# Editing a minibinder against ribosomal protein eS4

The starting design was a 73-residue minibinder against small ribosomal subunit protein eS4 from Metallosphaera sedula. All structures and binding effects described here were inferred by computation, not observed in experiments.

Target sequence: MTHITRLEAPWFLRASKKEYKWTVRASPGPHPLGKSIPLGLLLRDYLAFTSSLKESKKIISDGKVLVDGRVRRDYKYPVGLMDVIAIPHADLYLRIVPDRARLLKPVKISEEESKFKLVRLLNKTLVKGGLLQFNLEDGRNLLISKESTEMFKLPTLTTLKISIPNQEILGVYGFKENVYVMAVGGKNAGIIGQLKRIQTSPYKTRRYSIVVIRSPDGSEYETNLENAMVIGEEKPEVKVE

Starting design: MKKKNKIIDIGEITYKELLELLKKLLKKYGDYLILEEFKEEDNGEEYEVTIVTAPNGTEYEVRVLMEDYENYQ

Co-folded model of the target and the binder:
């Protein structure tokens, strides 16, 4: 198979080792396999901003589209959870959020809202040379000083708020009673509410703990901890609906 | 109002030099660095580009030839 052969043979020996070392996600929980939307399809199929993939390709290759404040010229560029898409010439700004029906969907946001995003800390890894880092869910890495014991103590799945494009850490949000949580996967994807309890078990890994979320209408929903994203403490920190 | 980030173009270095740079910057700033990595192609050569952002917003742009990056590992 030509596509699979070209993609797999080079990556196994060359690209996969380097890319996985810097962006390695932990052992799989729910993998983000198929958890991305090619940028060209986003414009045509999710937004109807273009009527054809050829039109999408031209707009993107002309540098009209930014992802997290960076111009992306590849119409196959994979956008994923919490990415911020900007098309400034059209005054169009979007955040990618979970959707029950389509896995992910764009939400229209203001230009002001496009200047920050949320992203989770997925894994802690020790890189060559004894440096400690968190691998972030959107492919960023956070390299931590050994002298910074507070950052080192952050549990995985903690949410950071960062500025775009400057990448300043604006806030750190963990699981506490009544924090705002969004389900980012599973059958309840897209549900937003307040954290009511986390049901742990000595027989399950932490990521499979059950999180109970109460929506504003009083309904309660359950999801695994790995599917529960903290999006704010007293209020959501970003627009997600 | 915050000023725009200062951008320092380090240019092309080896992967080994990148690791040493990261250690220096982490010691200089003391807290953390944010790394954003992507690939670029220039004149038929493929690079791994790393944007290193310090806590004060200073950005360091680094390029490593993909061949060198792969050979180090």
């Amino acid at each position: 198979m030509t596509h699979i052969t070209r993609l797999e043979a080079p990556w196994f020996l060359r690209a996969s080792k380097k890319e996985y070392k810097w962006t390695v996600r932990a052992s799989p929980g729910p993998h983000p396999l198929g958890k991305s939307i090619p940028l060209g399809l986003l414009l045509r199929d999710y937004l109807a901003f273009t009527s054809s993939l050829k039109e999408s390709k031209k707009i993107i290759s002309d540098g009209k589209v930014l992802v997290d404040g960076r111009v992306r010229r590849d119409y196959k560029y994979p956008v994923g959870l919490m990415d911020v898409i900007a098309i400034p010439h059209a005054d169009l700004y979007l955040r990618i959020v979970p959707d029950r029906a389509r896995l992910l969907k764009p939400v229209k946001i203001s230009e002001e809202e496009s200047k920050f995003k949320l992203v989770r800390l997925l894994n802690k890894t020790l890189v060559k040379g004894g440096l400690l880092q968190f691998n972030l869910e959107d492919g960023r890495n956070l390299l931590i000083s050994k002298e910074s014991t507070e950052m080192f103590k952050l549990p995985t799945l903690t949410t950071l708020k960062i500025s775009i494009p400057n990448q300043e850490i604006l806030g750190v949000y963990g699981f506490k009673e009544n924090v705002y949580v969004m389900a980012v996967g599973g059958k309840n994807a897209g549900i937003i509410g307040q954290l009511k309890r986390i049901q742990t078990s000595p027989y399950k890994t932490r990521r499979y703990s059950i999180v109970v979320i109460r929506s504003p209408d009083g309904s309660e929903y359950e999801t695994n901890l790995e599917n529960a994203m903290v999006i704010g403490e007293e209020k959501p920190e970003v627009k997600v609906e | 109002m915050k000023k725009k980030n200062k951008i320092i173009d380090i240019g092309e270095i080896t992967y080994k030099e990148l690791l040493e740079l990261l250690k220096k910057l982490l010691k200089k700033y003391g807290d953390y660095l944010i790394l954003e990595e992507f690939k670029e192609e220039d004149n038929g050569e493929e690079y791994e580009v790393t944007i290193v952002t310090a806590p004060n917003g200073t950005e360091y742009e680094v390029r490593v030839l993909m061949e060198d990056y792969e050979n180090y590992q």

The binder's second strand lay along a target strand, with the backbones of binder D31, L33 and L35 hydrogen-bonded to target S145, L143 and N141, respectively. Binder Y32 rested against target L142 and I169, while the binder's helix covered target K128, L131 and L143. Binder E36 and E59 formed salt bridges with target R70.

Each variant was made from, and compared with, the best design so far, called the parent.

## Q73D

Binder Q73, the C-terminal residue, had no lasting contact with the target. With aspartate there, the variant ranked better and became the parent. D73 made no lasting contact either, so the interface offered no direct explanation.

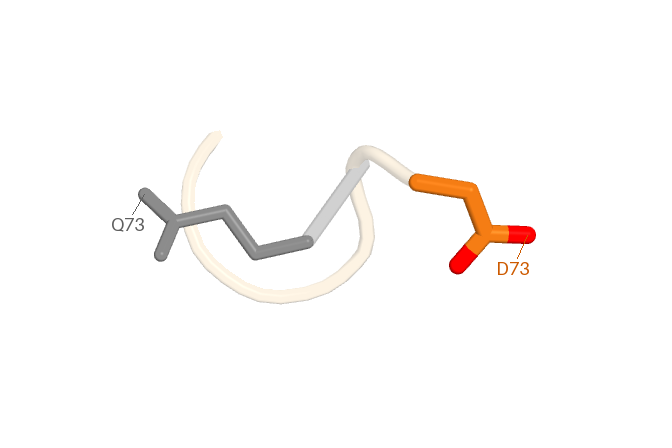
Q73D, with the old side chain gray and the new one orange; target residues, blue in close-ups, are too distant to appear. The close-ups each come from a single predicted structure, whose polar contacts are dashed; the description keeps to bonds found in a majority of the models.

## I7T

Binder I7, in the first strand, did not engage the target. Threonine left predicted binding about the same and was not kept. T7 was also unengaged, and changes elsewhere, including a new salt bridge from binder K3 to target E168 and lost helix contacts, may have offset each other.

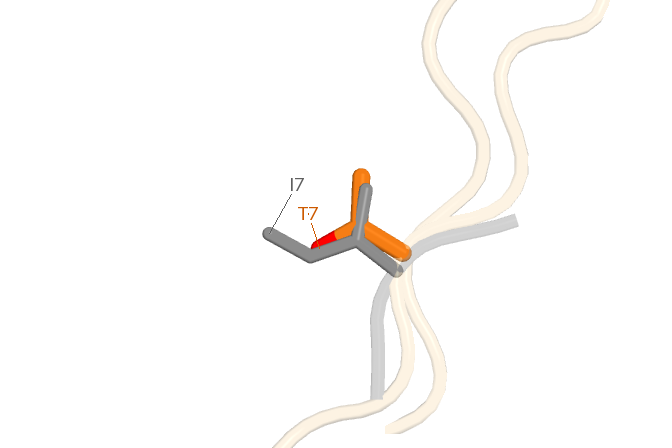
I7T, with no target residue near enough to show.

## Y15D+P55N

Binder Y15, in the helix, leaned on target K128, while loop residue P55 had no regular partner. The pair was predicted to weaken binding greatly and was discarded. The binder could no longer be placed reliably. Aspartate suits helices poorly and losing proline can loosen a loop, but neither cause was isolated.

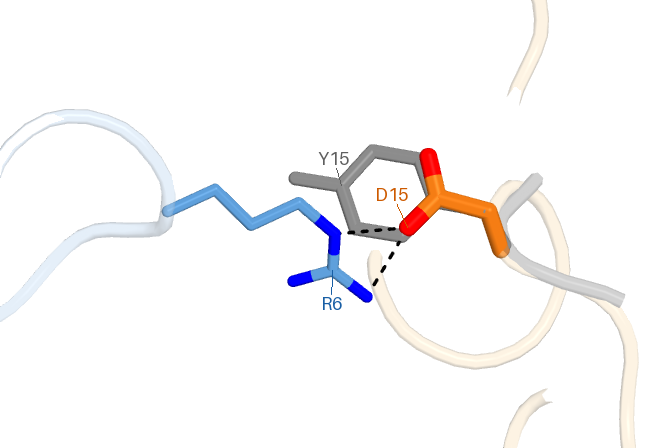
Y15D, shown with target R6.

## Y15F+P55K

Here binder Y15, beside target K128, lost only its hydroxyl, and the unengaged P55 became lysine. The variant ranked about level with the parent, which was retained. Neither new residue held a target contact, suggesting that the tyrosine's contact with K128 was dispensable.

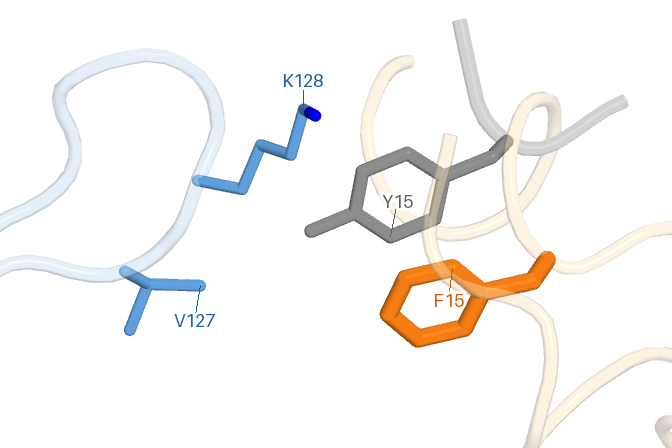
Y15F, shown with target V127 and K128.

## E37L+E59Y

Binder E37, in the second strand, grazed target N141, and E59, in the fourth, paired with target R70. Replacing both made little difference to predicted binding, so the parent stayed. In a shifted pose, L37 brushed target R14 and P28, while Y59 hydrogen-bonded to R70, perhaps compensating for the lost salt bridge.

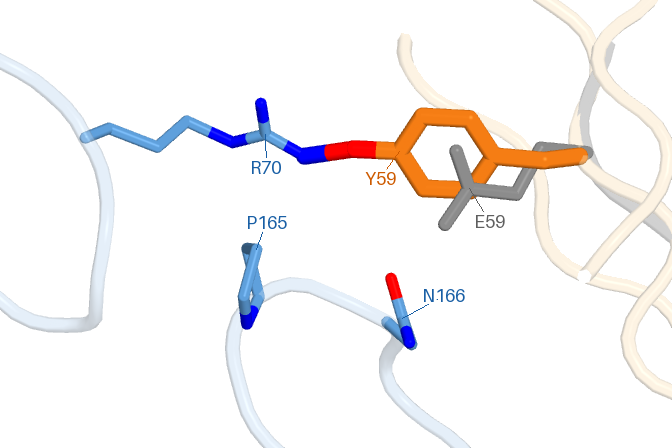
E59Y, shown with target R70, P165 and N166.

## I7V+Y32G

Binder I7 had no target partner, whereas Y32, in the second strand, nestled against target L142, M151 and I169. The variant ranked far worse and was dropped. No dependable binding mode emerged. Since position 7 had tolerated threonine, the likelier cause was glycine, which removed the ring and favors strands poorly.

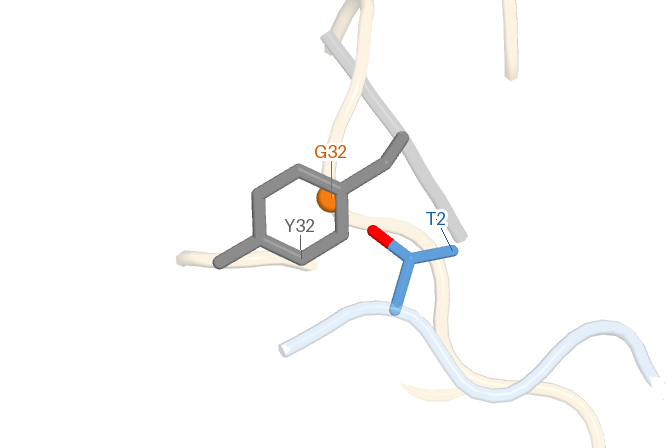
Y32G, shown with target T2.

## Y32I+E70D

Isoleucine replaced binder Y32 on that same hydrophobic patch, and E70, a loop residue without lasting contacts, was shortened. Predicted binding was much weaker, and neither edit was kept. The binder's placement was again uncertain. Both losses of Y32 pointed to a need for its large ring, although each came with another edit.

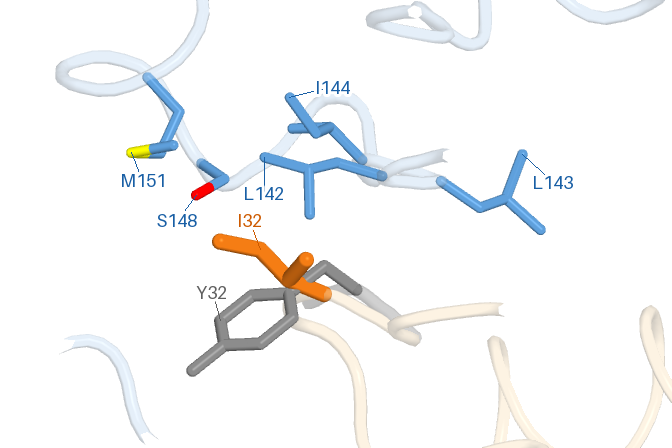
Y32I, shown with target L142, L143, I144, S148 and M151.

## L33Y+I34R

In the binder's second strand, L33 met target L143 through both backbone and side chain, and I34 lay against target R140 and Q167. These edits were expected to reduce affinity sharply and were rejected. With no trustworthy complex to inspect, plausible reasons were crowding by tyrosine and repulsion between the new arginine and target R140.

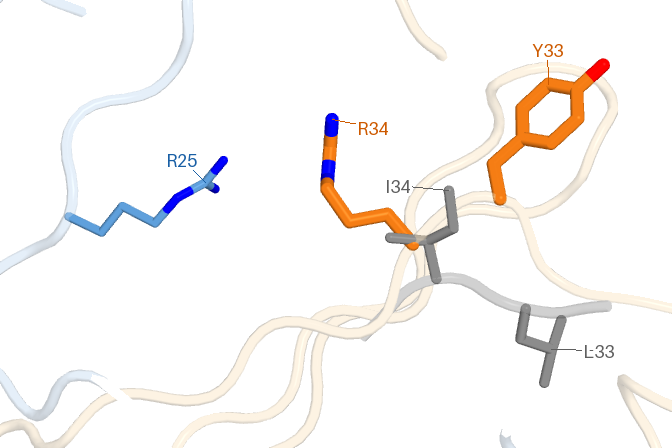
L33Y+I34R, shown with target R25.

## G30L+L35N

Binder G30, in a loop, skimmed target S145 and S148, while L35, in the second strand, shared a backbone hydrogen bond with target N141. This variant ranked far worse, leaving the parent in place. Its pose was unresolved. Leucine may have strained a turn suited to glycine, or asparagine may have destabilized the pairing strand.

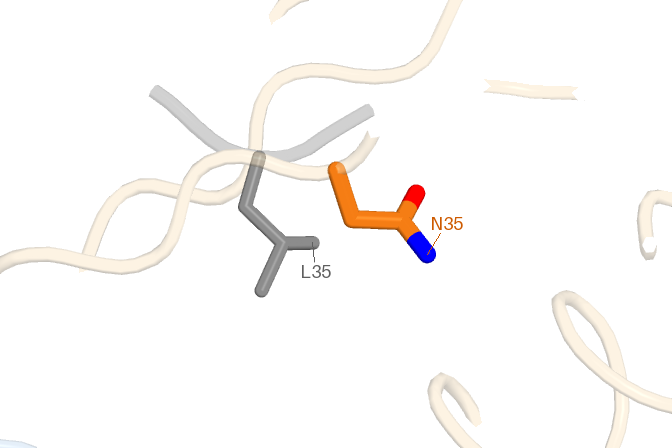
L35N, with no target residue close enough to show.

## F38Q

Binder F38 belonged to the second strand but made no persistent target contact. Glutamine alone was predicted to weaken binding greatly and was not adopted. No reliable pose remained, and target contacts did not explain why. The phenylalanine may have supported the binder's own fold.

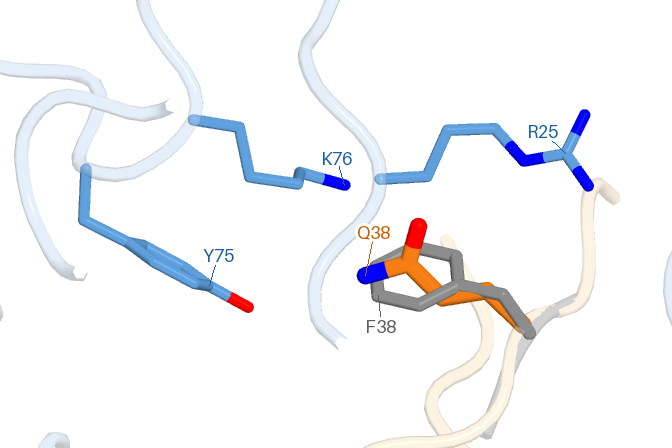
F38Q, shown with target R25, Y75 and K76.

## D9K+E37H

Binder D9, in the first strand, had no target partner, and E37 only grazed target N141. Predicted binding was much stronger with both edits, and the variant became the parent. The pose shifted, H37 hydrogen-bonded to N141, and binder Y72 left target K128, while K9 stayed unengaged. The new bond may have reinforced the strand pairing, which leucine's side chain could not have done in this way, but the charge reversal at position 9 could also have contributed.

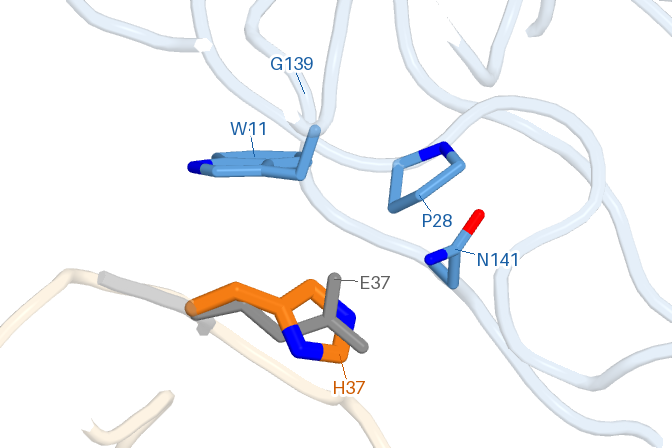
E37H, shown with target W11, P28, G139 and N141.

## E48M+Y69D

Binder E48, in the third strand, lacked a stable target contact, and loop residue Y69 lightly touched target R14. The variant ranked better, so both edits were carried forward. In a shifted pose, M48 settled against target I4, P10 and L13, and binder T14 and Y15 reached target T2 and I4, respectively. D69 had no partner. Methionine probably suited this nonpolar patch better than glutamate, though its effect was not separated from that of Y69D.

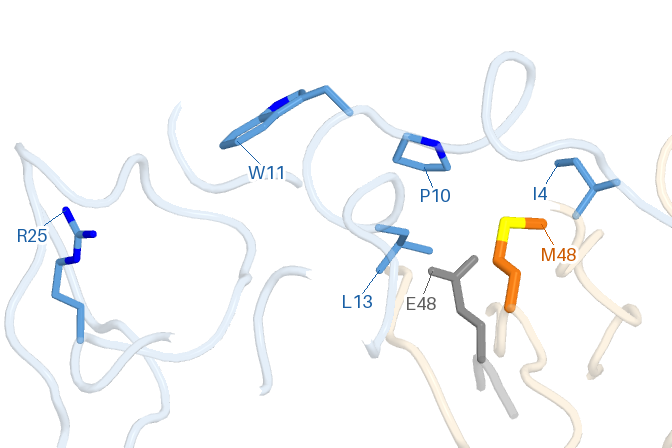
E48M, shown with target I4, P10, W11, L13 and R25.

## K39I

Binder K39, in the second strand, hydrogen-bonded to the backbone of target L13 and A15, but sat near the like charge of target R6. Isoleucine was expected to reduce affinity, and the lysine stayed. I39 rested on L13, while binder H37 lost its contact with target F12. The lysine's hydrogen bonds apparently outweighed any repulsion.

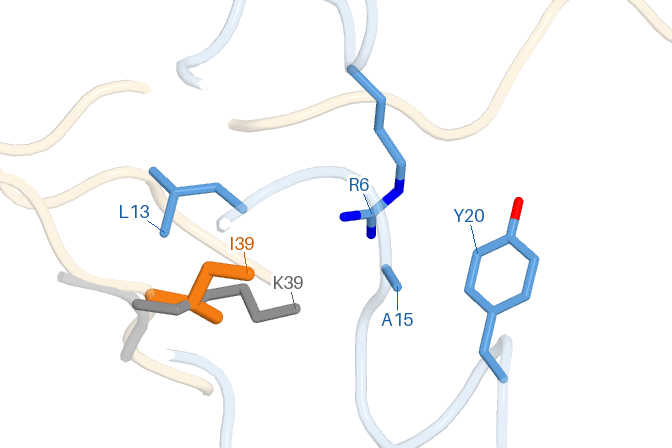
K39I, shown with target R6, L13, A15 and Y20.

## Y15N+L22V

In the binder's helix, Y15 by now touched target M1, H3, I4 and E8, and L22 touched target L131 and L143. Predicted binding was essentially unchanged by the edits, and the parent was retained. The pose moved, with N15 meeting target P10 and hydrogen-bonding to target W11, which V22 also touched. These contacts may have made up for those lost.

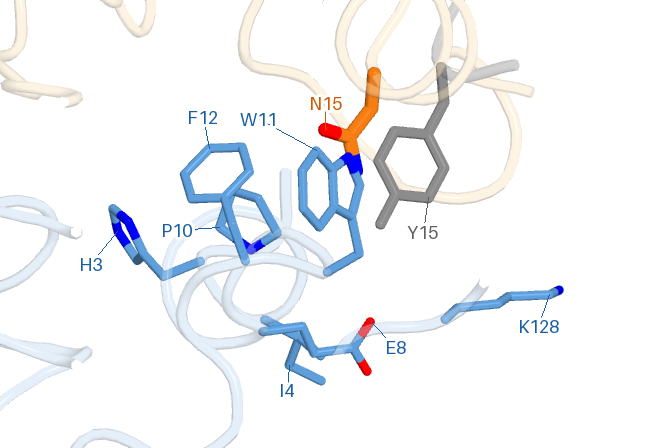
Y15N, shown with target H3, I4, E8, P10, W11, F12 and K128.

## The final design and what the target wants

The best design overall carried D9K+E37H+E48M+Y69D+Q73D. It ranked far better than the start, and its interface was predicted with moderate confidence.

Final design: MKKKNKIIKIGEITYKELLELLKKLLKKYGDYLILEHFKEEDNGEEYMVTIVTAPNGTEYEVRVLMEDDENYD

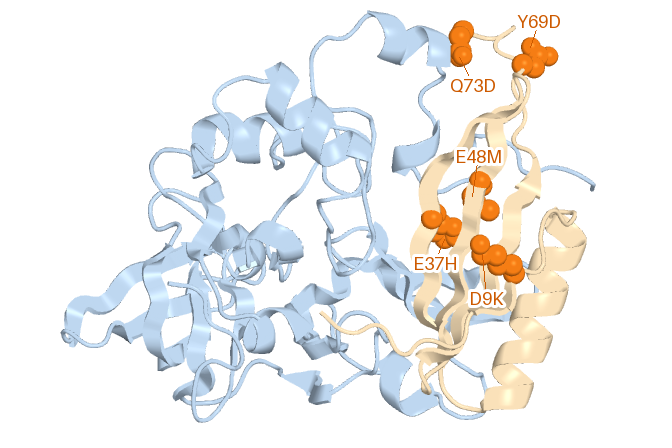
The final complex, with the target pale blue, the binder pale orange and the side chains that differ from the start as orange spheres.

The predictions favored a binder strand paired with target N141 through S145. Along it, they favored an aromatic ring at binder position 32 and aliphatic side chains at 33 to 35, though the evidence came from paired edits. Acidic binder residues at 36 and 59 complemented target R70, although a variant with a hydrogen-bonding tyrosine at 59 was tolerated.

Further along the sheet, the favored binder had a hydrogen-bonding histidine at 37 for target N141, a lysine at 39 for the backbone of target L13 and A15, and a flexible nonpolar residue at 48 for target I4, P10 and L13. Binder L65 and E67 also paired with the backbone of target I4.

Binder positions 7, 15, 22 and 55 accepted some substitutions. The predictions argued against shrinking binder Y32, putting bulky or polar residues at 33 to 35, combining Y15D with P55N, trading the hydrogen bonds of K39 for nonpolar contact, or making F38 polar merely because it lacked a target partner.